The target is a sequence from a eukaryotic ABC-type xenobiotic transporter, one of a family of proteins that use ATP to move compounds across membranes.

Target sequence: MPSLTESKLKVPKIDPYSKNGIQPTDFSANLEFRNVNFSYPTRKSVEVLKKFSLLIREGQTVALCGPSGSGKSTIVNLILRFYDPVGGSITLGDYDLKALNISWLRSKIGIVSQEPVLFSGSIAKNIEYGHENVTFPDIVAAAKMANAHDFISKLPLGYDTLVGERGAQLSGGQKQRIAIARALIRDPKILLLDEATSALDAESEAIVQEALDKVLL

Starting binder, a 66-residue minibinder: GREDAAKEVARKYLGKFPSLRIQSQEVVARGPLLIVVKAYHAKSGEYPVINVIVDDESVEEELRRQ

A model of the two together, with the target as the first chain:
């Protein structure tokens, strides 16, 4: 059994709520992997990245292709700093990701994941999630970009409609468009697309792809 | 080969975007394969650059189809 002291002091390796780390006000959004080695802690014998190097320039979109699994998601997990590399370094501009405030880092990244999760709360709260000082017009603008405004505005409670586990039943395509709005409202420097339609039926896929087409710019 | 299979995976994925017209694809990293795609976006008239990461499973599946 772990000691009581260990249990009470157990802190995640990477604490997303820590106030530590730099919050740059003037930086380049170039993302660079430099000779990165990585293995997941649960499978240390499997080296997923071996001296992996790449440069993603500011303003470029990143699309991830593949079925659900650890392969394509490894790049995303490292960019969002759910894990640190075993070797090498990852930088955003001139800053090693390890030096940056995690909440700040994630505020510069938008992600449209393969299977969106909406938390319990209103549609408005789901869209503004993780972003401070958001106005209602900002929420509507993001929803319009995501092709979500029309269906939201037709709901009896509109943006106040409760969603999530016990809320209104939304289609997968509607949930995904809310998730797209969530990613866009951050005004991200880096946009990650993780096969956002692979779990959708053909009709929902077309609607979501049209929204994604608008945001590739 | 593996690079050609990865480019085909990327082409099929980006083909789902109604305004995109792929102009070139360049493999710039391996493990996983990273393809820099230069495209024309017909609706906006812009020329976005899209970084497509293709995992090994998708490459292997495409190789089996060929």
């Amino acid at each position: 059994m772990p000691s009581l002291t260990e249990s009470k002091l157990k802190v995640p390796k990477i604490d997303p709520y820590s106030k530590n780390g730099i919050q740059p006000t003037d930086f380049s959004a170039n993302l660079e992997f430099r000779n990165v080695n990585f293995s997941y802690p649960t499978r240390k014998s499997v080296e997923v990245l071996k001296k992996f190097s790449l440069l993603i320039r500011e303003g470029q979109t990143v699309a991830l292709c593949g079925p659900s699994g650890s392969g394509k998601s490894t790049i995303v997990n490292l960019i969002l700093r759910f894990y640190d590399p075993v070797g090498g370094s990852i930088t955003l501009g001139d800053y090693d990701l390890k030096a940056l405030n995690i909440s700040w880092l994630r505020s510069k990244i938008g992600i449209v994941s393969q299977e969106p999760v909406l938390f319990s709360g209103s549609i408005a709260k789901n869209i503004e999630y993780g972003h401070e000082n958001v106005t209602f017009p900002d929420i509507v603008a993001a929803a319009k970009m995501a092709n979500a405004h029309d269906f939201i505005s037709k709901l009896p409670l509109g943006y106040d409609t409760l969603v999530g586990e016990r809320g209104a039943q939304l289609s997968g395509g509607q949930k995904q468009r809310i998730a797209i709005a969530r990613a866009l409202i951050r005004d991200p420097k880096i946009l990650l697309l993780d096969e956002a339609t692979s779990a959708l039926d053909a009709e929902s896929e077309a609607i979501v792809q049209e929204a994604l087409d608008k945001v590739l710019l | 080969g593996r690079e050609d299979a990865a480019k085909e995976v990327a082409r099929k994925y980006l083909g789902k975007f109604p305004s995109l017209r792929i102009q070139s694809q360049e493999v710039v990293a391996r493990g996983p394969l990273l393809i820099v795609v230069k495209a024309y976006h017909a609706k906006s008239g812009e020329y976005p650059v899209i970084n497509v990461i293709v995992d090994d499973e998708s490459v292997e599946e495409e190789l089996r189809r060929q």

The site on the target centres on a strand running from Thr61 to Cys65. Around it lie a hydrophobic patch formed by Phe52, Leu54 and Ile75, a loop containing Gly66, Pro67 and Ser70, and a helix presenting Glu205, Gln209, Leu212, Asp213 and Leu216. All structures and binding effects described here are computed predictions, not experimental measurements. Each trial mutates the best design so far, and only improvements are carried forward.

## Trial 1: position 32

The mutation p.Pro32Leu is predicted to weaken binding greatly. Pro32, in a binder loop, rests against target Phe52 and Ile75, whereas the leucine variant cannot be placed reliably on the target. Leucine is also hydrophobic, so proline's compact shape or its restraint on the backbone may be what matters.

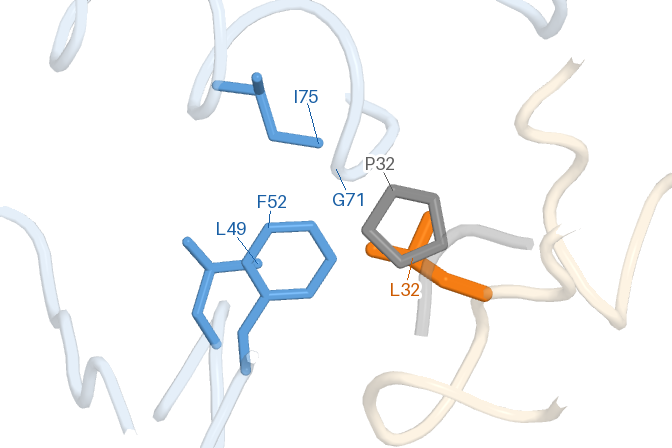
Binder p.Pro32Leu beside target Leu49, Phe52 and Ile75, with the old side chain gray, the new one orange and target residues blue. In every panel, a dashed line is a polar contact in that particular model; only those that persist from model to model count as bonds in the text.

## Trial 2: position 16

Computed affinity following p.Lys16Asn turns out lower. From the binder's first helix, Lys16 forms a salt bridge with target Glu205 and lies against Gln209. The shorter, neutral asparagine only grazes Gln209, and losing the charge pair is the likely cost.

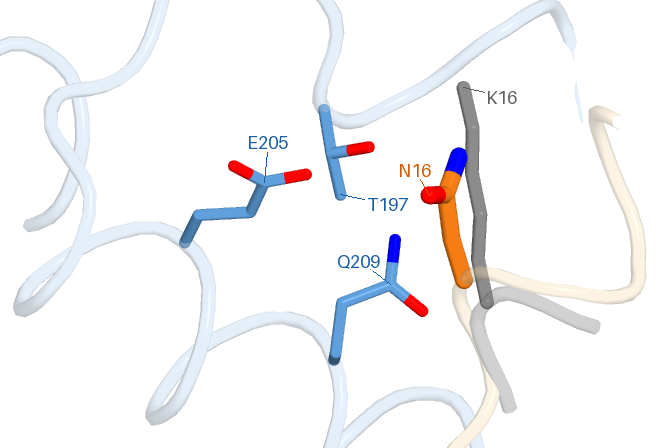
Binder p.Lys16Asn with target Thr197, Glu205 and Gln209.

## Trial 3: position 36

The p.Val36Leu variant is expected to bind much more strongly than the starting binder and becomes the best design so far. Val36, on the binder's second strand, has no lasting target contact, and leucine only just reaches target Gln60.

The gains appear elsewhere: binder Val49 forms a backbone hydrogen bond with target Thr61, while binder His41 and Ile53 settle against target Asp213 and Lys72, respectively. The larger side chain may therefore act indirectly, by adjusting how the binder's sheet sits.

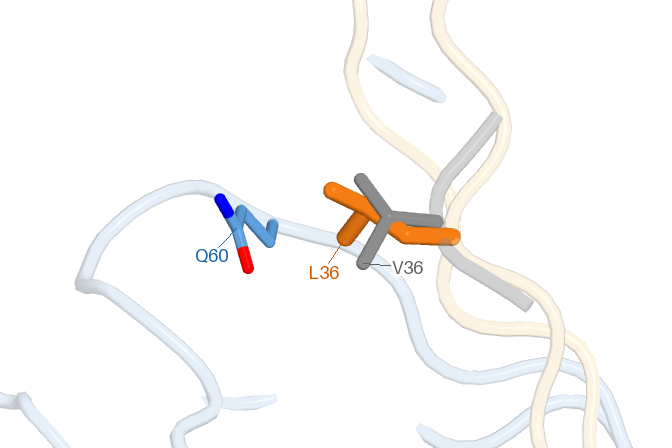
Binder p.Val36Leu with target Gln60.

## Trial 4: position 51

Predicted binding after p.Asn51His is sharply reduced. Asn51, on the binder's third strand, hydrogen bonds to target Gln60 and pairs its backbone with Thr61 and Ala63. With histidine the binder takes a different pose, pairing with target Val62 and Leu64 and leaning on Ala63 and Leu193. The bulkier ring may not fit the original alignment of the two strands.

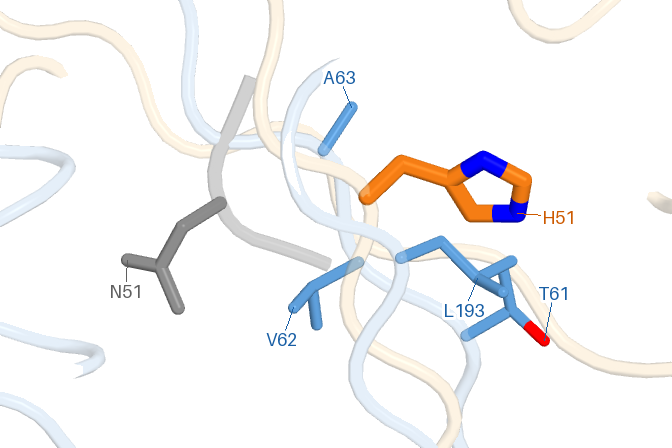
Binder p.Asn51His with target Thr61, Val62, Ala63 and Leu193, the old binder laid onto the new pose.

## Trial 5: position 55

The p.Asp55Ser change seems to do little or nothing to modelled binding and is not kept. In this binder loop, both residues make a backbone hydrogen bond with target Cys65. Serine gives up packing against target Gly66 and Ser70 but adds a hydrogen bond to the Cys65 backbone, while binder Val9 and Glu57 gain contact with target Cys65 and Ser70, respectively. These exchanges plausibly cancel.

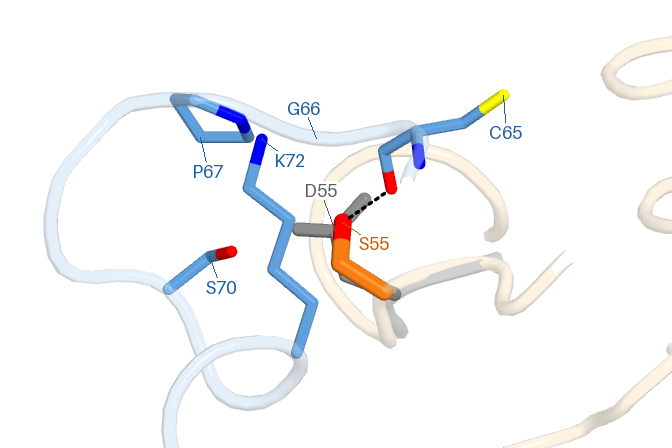
Binder p.Asp55Ser with target Cys65, Gly66, Pro67, Ser70 and Lys72.

## Trial 6: position 50

With p.Ile50Val, the prediction is for looser binding than the best design so far. Either side chain on the binder's third strand only brushes target Thr61 and Ala63, so direct contacts do not explain the result. Elsewhere, binder His41 loses its packing against target Asp213, and binder Lys43 its salt bridge with target Glu210. Removing a methyl group may shift the binder against the target helix.

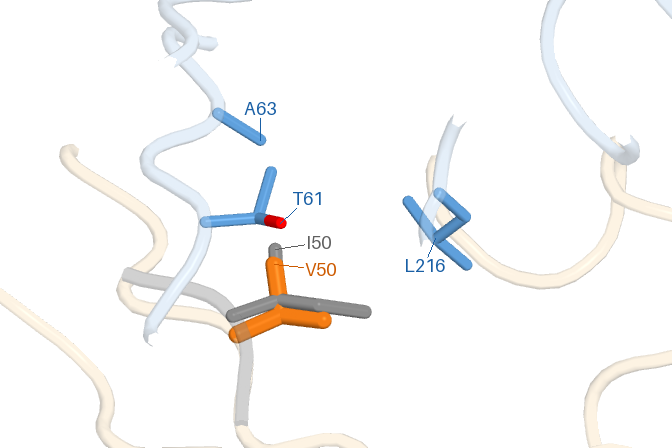
Binder p.Ile50Val with target Thr61, Ala63 and Leu216.

## Trial 7: positions 16, 20 and 54

Together, p.Lys16Arg, p.Leu20Arg and p.Val54Leu are predicted to weaken binding severely, and no convincing complex emerges. Beforehand, binder Lys16 pairs with target Glu205, Leu20 on the binder's first strand meets target Leu216, and Val54 on its third lightly touches target Cys65. Putting a charge into the leucine-leucine contact is a reasonable suspect, but the three effects cannot be separated.

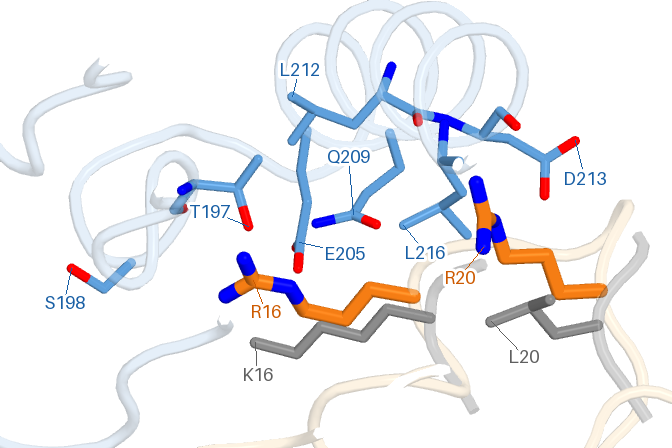
Binder p.Lys16Arg and p.Leu20Arg, laid onto the earlier pose, with target Glu205, Gln209, Asp213 and Leu216.

## Trial 8: position 34

Modelled affinity following p.Leu34Val turns out higher, and the mutation joins p.Val36Leu in the best design so far. On the binder's second strand, Leu34 contacts target Leu54, whereas valine contacts both Phe52 and Leu54. Binder Ala29 also reaches target Leu54, and binder Pro18 meets target Gln209, although binder Tyr13, His41 and Asn51 give up some contact.

Valine's short, branched side chain suits a strand and may let the sheet lie closer to the hydrophobic patch.

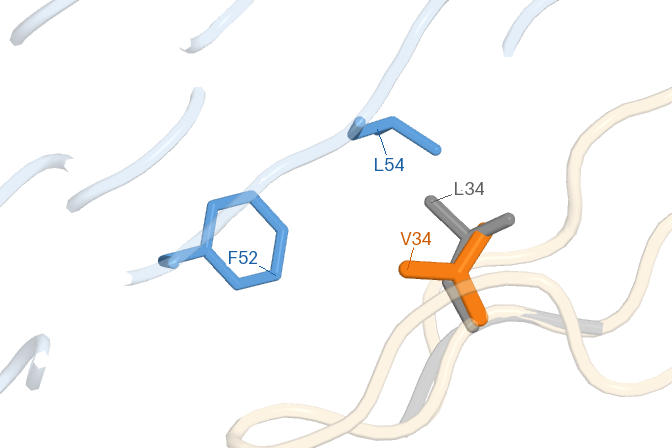
Binder p.Leu34Val with target Phe52 and Leu54.

## Trial 9: positions 29, 32 and 49

The variant combining p.Ala29Trp, p.Pro32Phe and p.Val49Asn is expected to bind far more weakly than the best design so far, and its placement is uncertain. Binder Ala29 and Pro32 ordinarily sit against target Phe52, where large aromatic rings may not fit. Binder Val49 pairs with the backbone of target Thr61, and asparagine is a poorer strand former. Any of the three could contribute.

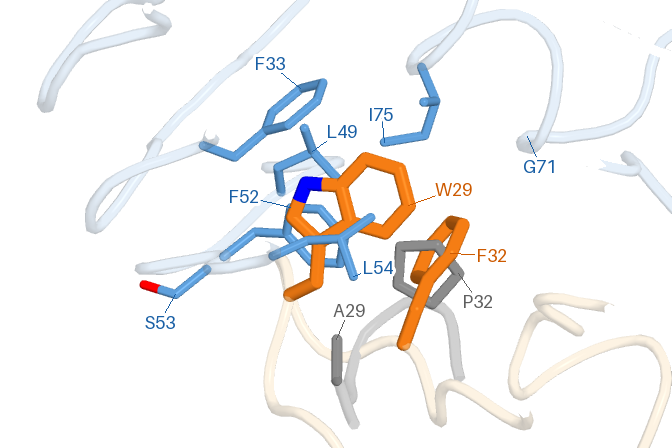
Binder p.Ala29Trp and p.Pro32Phe, laid onto the earlier pose, with target Phe52, Leu54 and Ile75.

## Trial 10: position 20

Computed binding after p.Leu20Ala is greatly reduced. Binder Leu20 nestles against target Leu216, while alanine makes only a glancing contact with Asp213. Binder Pro18, Lys43 and Glu46 also lose their respective contacts with target Gln209, Glu210 and Leu217. This suggests that the leucine anchors a wider stretch of the interface.

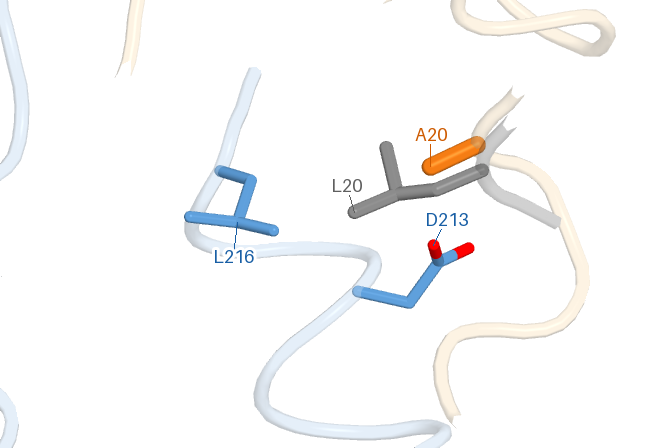
Binder p.Leu20Ala with target Asp213 and Leu216.

## Trial 11: position 34

The p.Val34Asp change seems to hurt predicted binding badly. Binder Val34 lies against target Phe52 and Leu54, but with aspartate no dependable pose is found. The two side chains are similar in size, so the likely problem is the cost of stripping water from a carboxylate at a nonpolar surface.

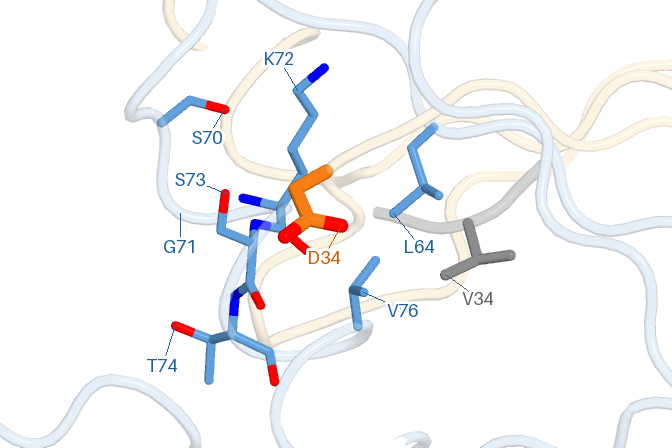
Binder p.Val34Asp, laid onto the earlier pose, with target Leu64, Ser70, Lys72 and Val76.

## Trial 12: positions 44, 48 and 53

With p.Ser44Gly, p.Pro48Leu and p.Ile53Val, the prediction is for much looser binding than the best design so far. The pose changes. Binder loop residues 44 and 48 both leave target Leu217, and Leu48 lodges among target Ala29, Leu31, Ile56 and Ile190.

Binder Ile53 ordinarily fits against target Val62, Leu64 and Ile75 while pairing with Ala63 and Cys65, but valine only pairs with the Leu64 backbone. The new contacts apparently fail to replace the old, though no single mutation can be blamed.

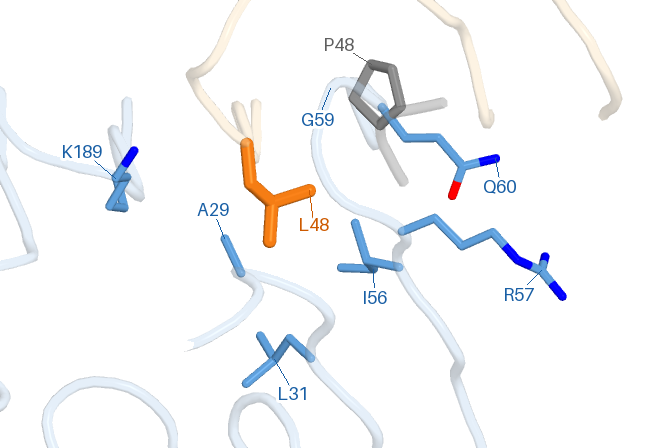
Binder p.Pro48Leu with target Ala29, Leu31, Ile56 and Lys189, the old binder laid onto the new pose.

## Trial 13: positions 16, 17 and 20

Combining p.Lys16Arg, p.Phe17Val and p.Leu20Lys is predicted to weaken binding greatly, leaving no well-defined complex. In the best design so far, binder Lys16 touches target Gln209, binder loop residue Phe17 spreads across target Gln209, Leu212, Asp213 and Leu216, and binder Leu20 meets Leu216 too. Removing the ring and adding a nearby charge probably spoils this hydrophobic cluster, but each mutation's share is unknown.

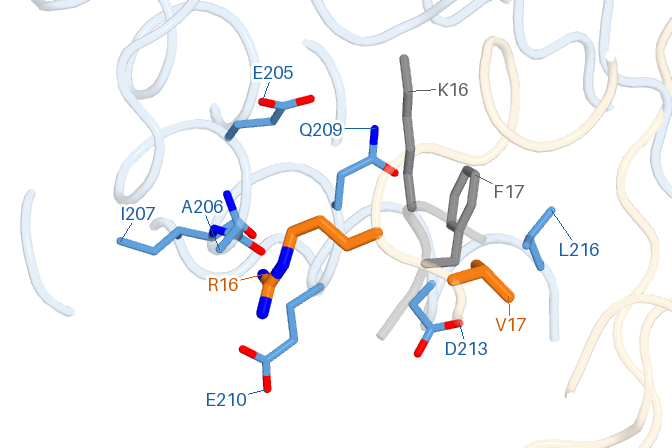
Binder p.Phe17Val and p.Lys16Arg, laid onto the earlier pose, with target Glu205, Gln209, Asp213 and Leu216.

## Trial 14: position 20

Predicted affinity following p.Leu20Asn turns out far lower. Binder Leu20 contacts target Leu216, whereas the asparagine variant finds no trustworthy placement. Asparagine roughly resembles leucine in shape but is polar. Taken with the alanine result, this implies that the position needs both bulk and hydrophobicity.

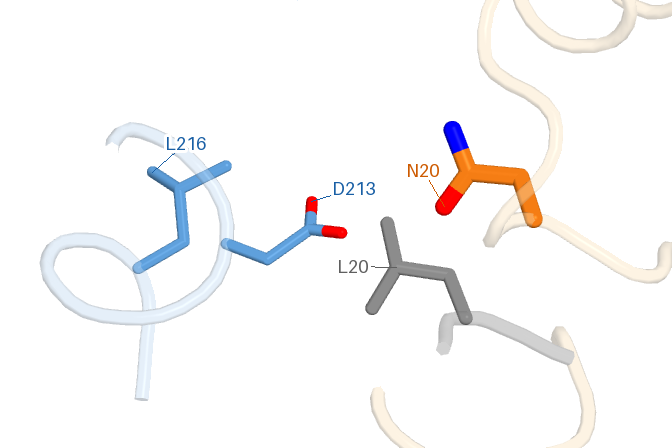
Binder p.Leu20Asn with target Asp213 and Leu216.

## Trial 15: positions 30, 43 and 55

The variant with p.Arg30Lys, p.Lys43Glu and p.Asp55Thr is expected to bind more strongly than the best design so far, and all three loop mutations are kept. Binder residue 30 skims target Phe52 either way, and binder residue 43 loses its salt bridge with target Glu210.

Binder Thr55 trades a hydrogen bond to target Ser70 for an added one to the Cys65 backbone, stays against Gly66 and Ser70, and reaches Lys72. Binder His41 also regains a hydrogen bond to the backbone of target Asp213. Threonine may supply packing that serine lacks, but no variant isolates its effect.

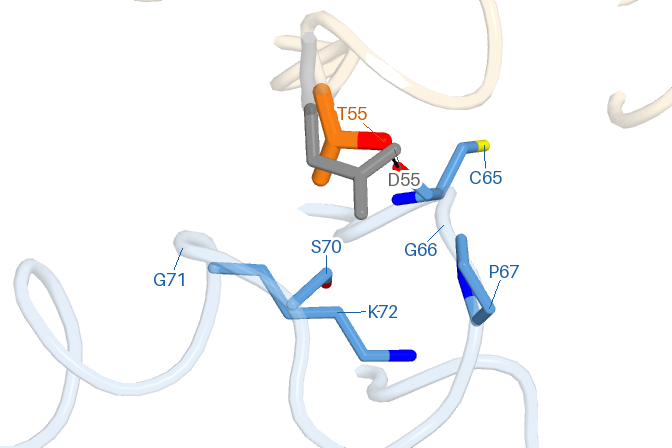
Binder p.Asp55Thr with target Cys65, Gly66, Ser70 and Lys72.

## What the predictions favor

The best design overall, from trial 15, carries p.Arg30Lys, p.Leu34Val, p.Val36Leu, p.Lys43Glu and p.Asp55Thr. It is predicted to bind far better than the starting binder, with a confidently modelled interface.

Final sequence: GREDAAKEVARKYLGKFPSLRIQSQEVVAKGPLVILVKAYHAESGEYPVINVIVTDESVEEELRRQ

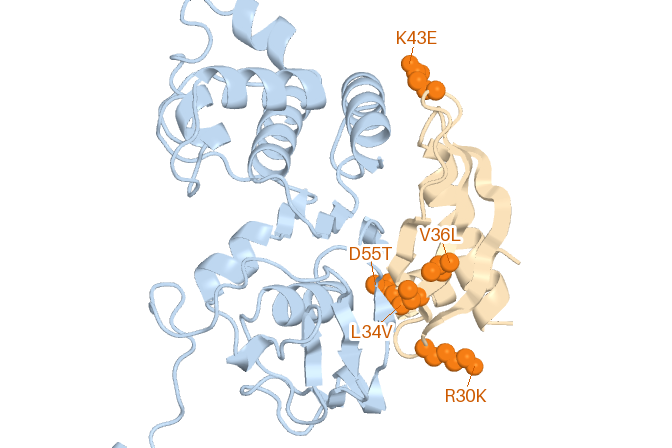
The whole final complex, with the target pale blue, the binder pale orange and side chains that differ from the start as orange spheres.

The predictions favor a binder strand that pairs through Val49, Asn51, Ile53 and the adjoining Thr55 with target Thr61, Ala63 and Cys65. Binder Leu36 and Ile50 are both preferred to valine despite little direct contact.

Against the target helix, they favor a substantial hydrophobic side chain at binder position 20, alongside Phe17, and lysine over asparagine at 16, while binder Ser19 and His41 hydrogen bond to target Asp213. At target Phe52 and Leu54, they favor compact nonpolar residues, namely binder Ala29, Pro32 and Val34.

The binder choices to avoid are a small or polar residue at 20, a negative charge at 34, a larger replacement for Pro32, and mutations such as p.Asn51His that shift the strand pairing.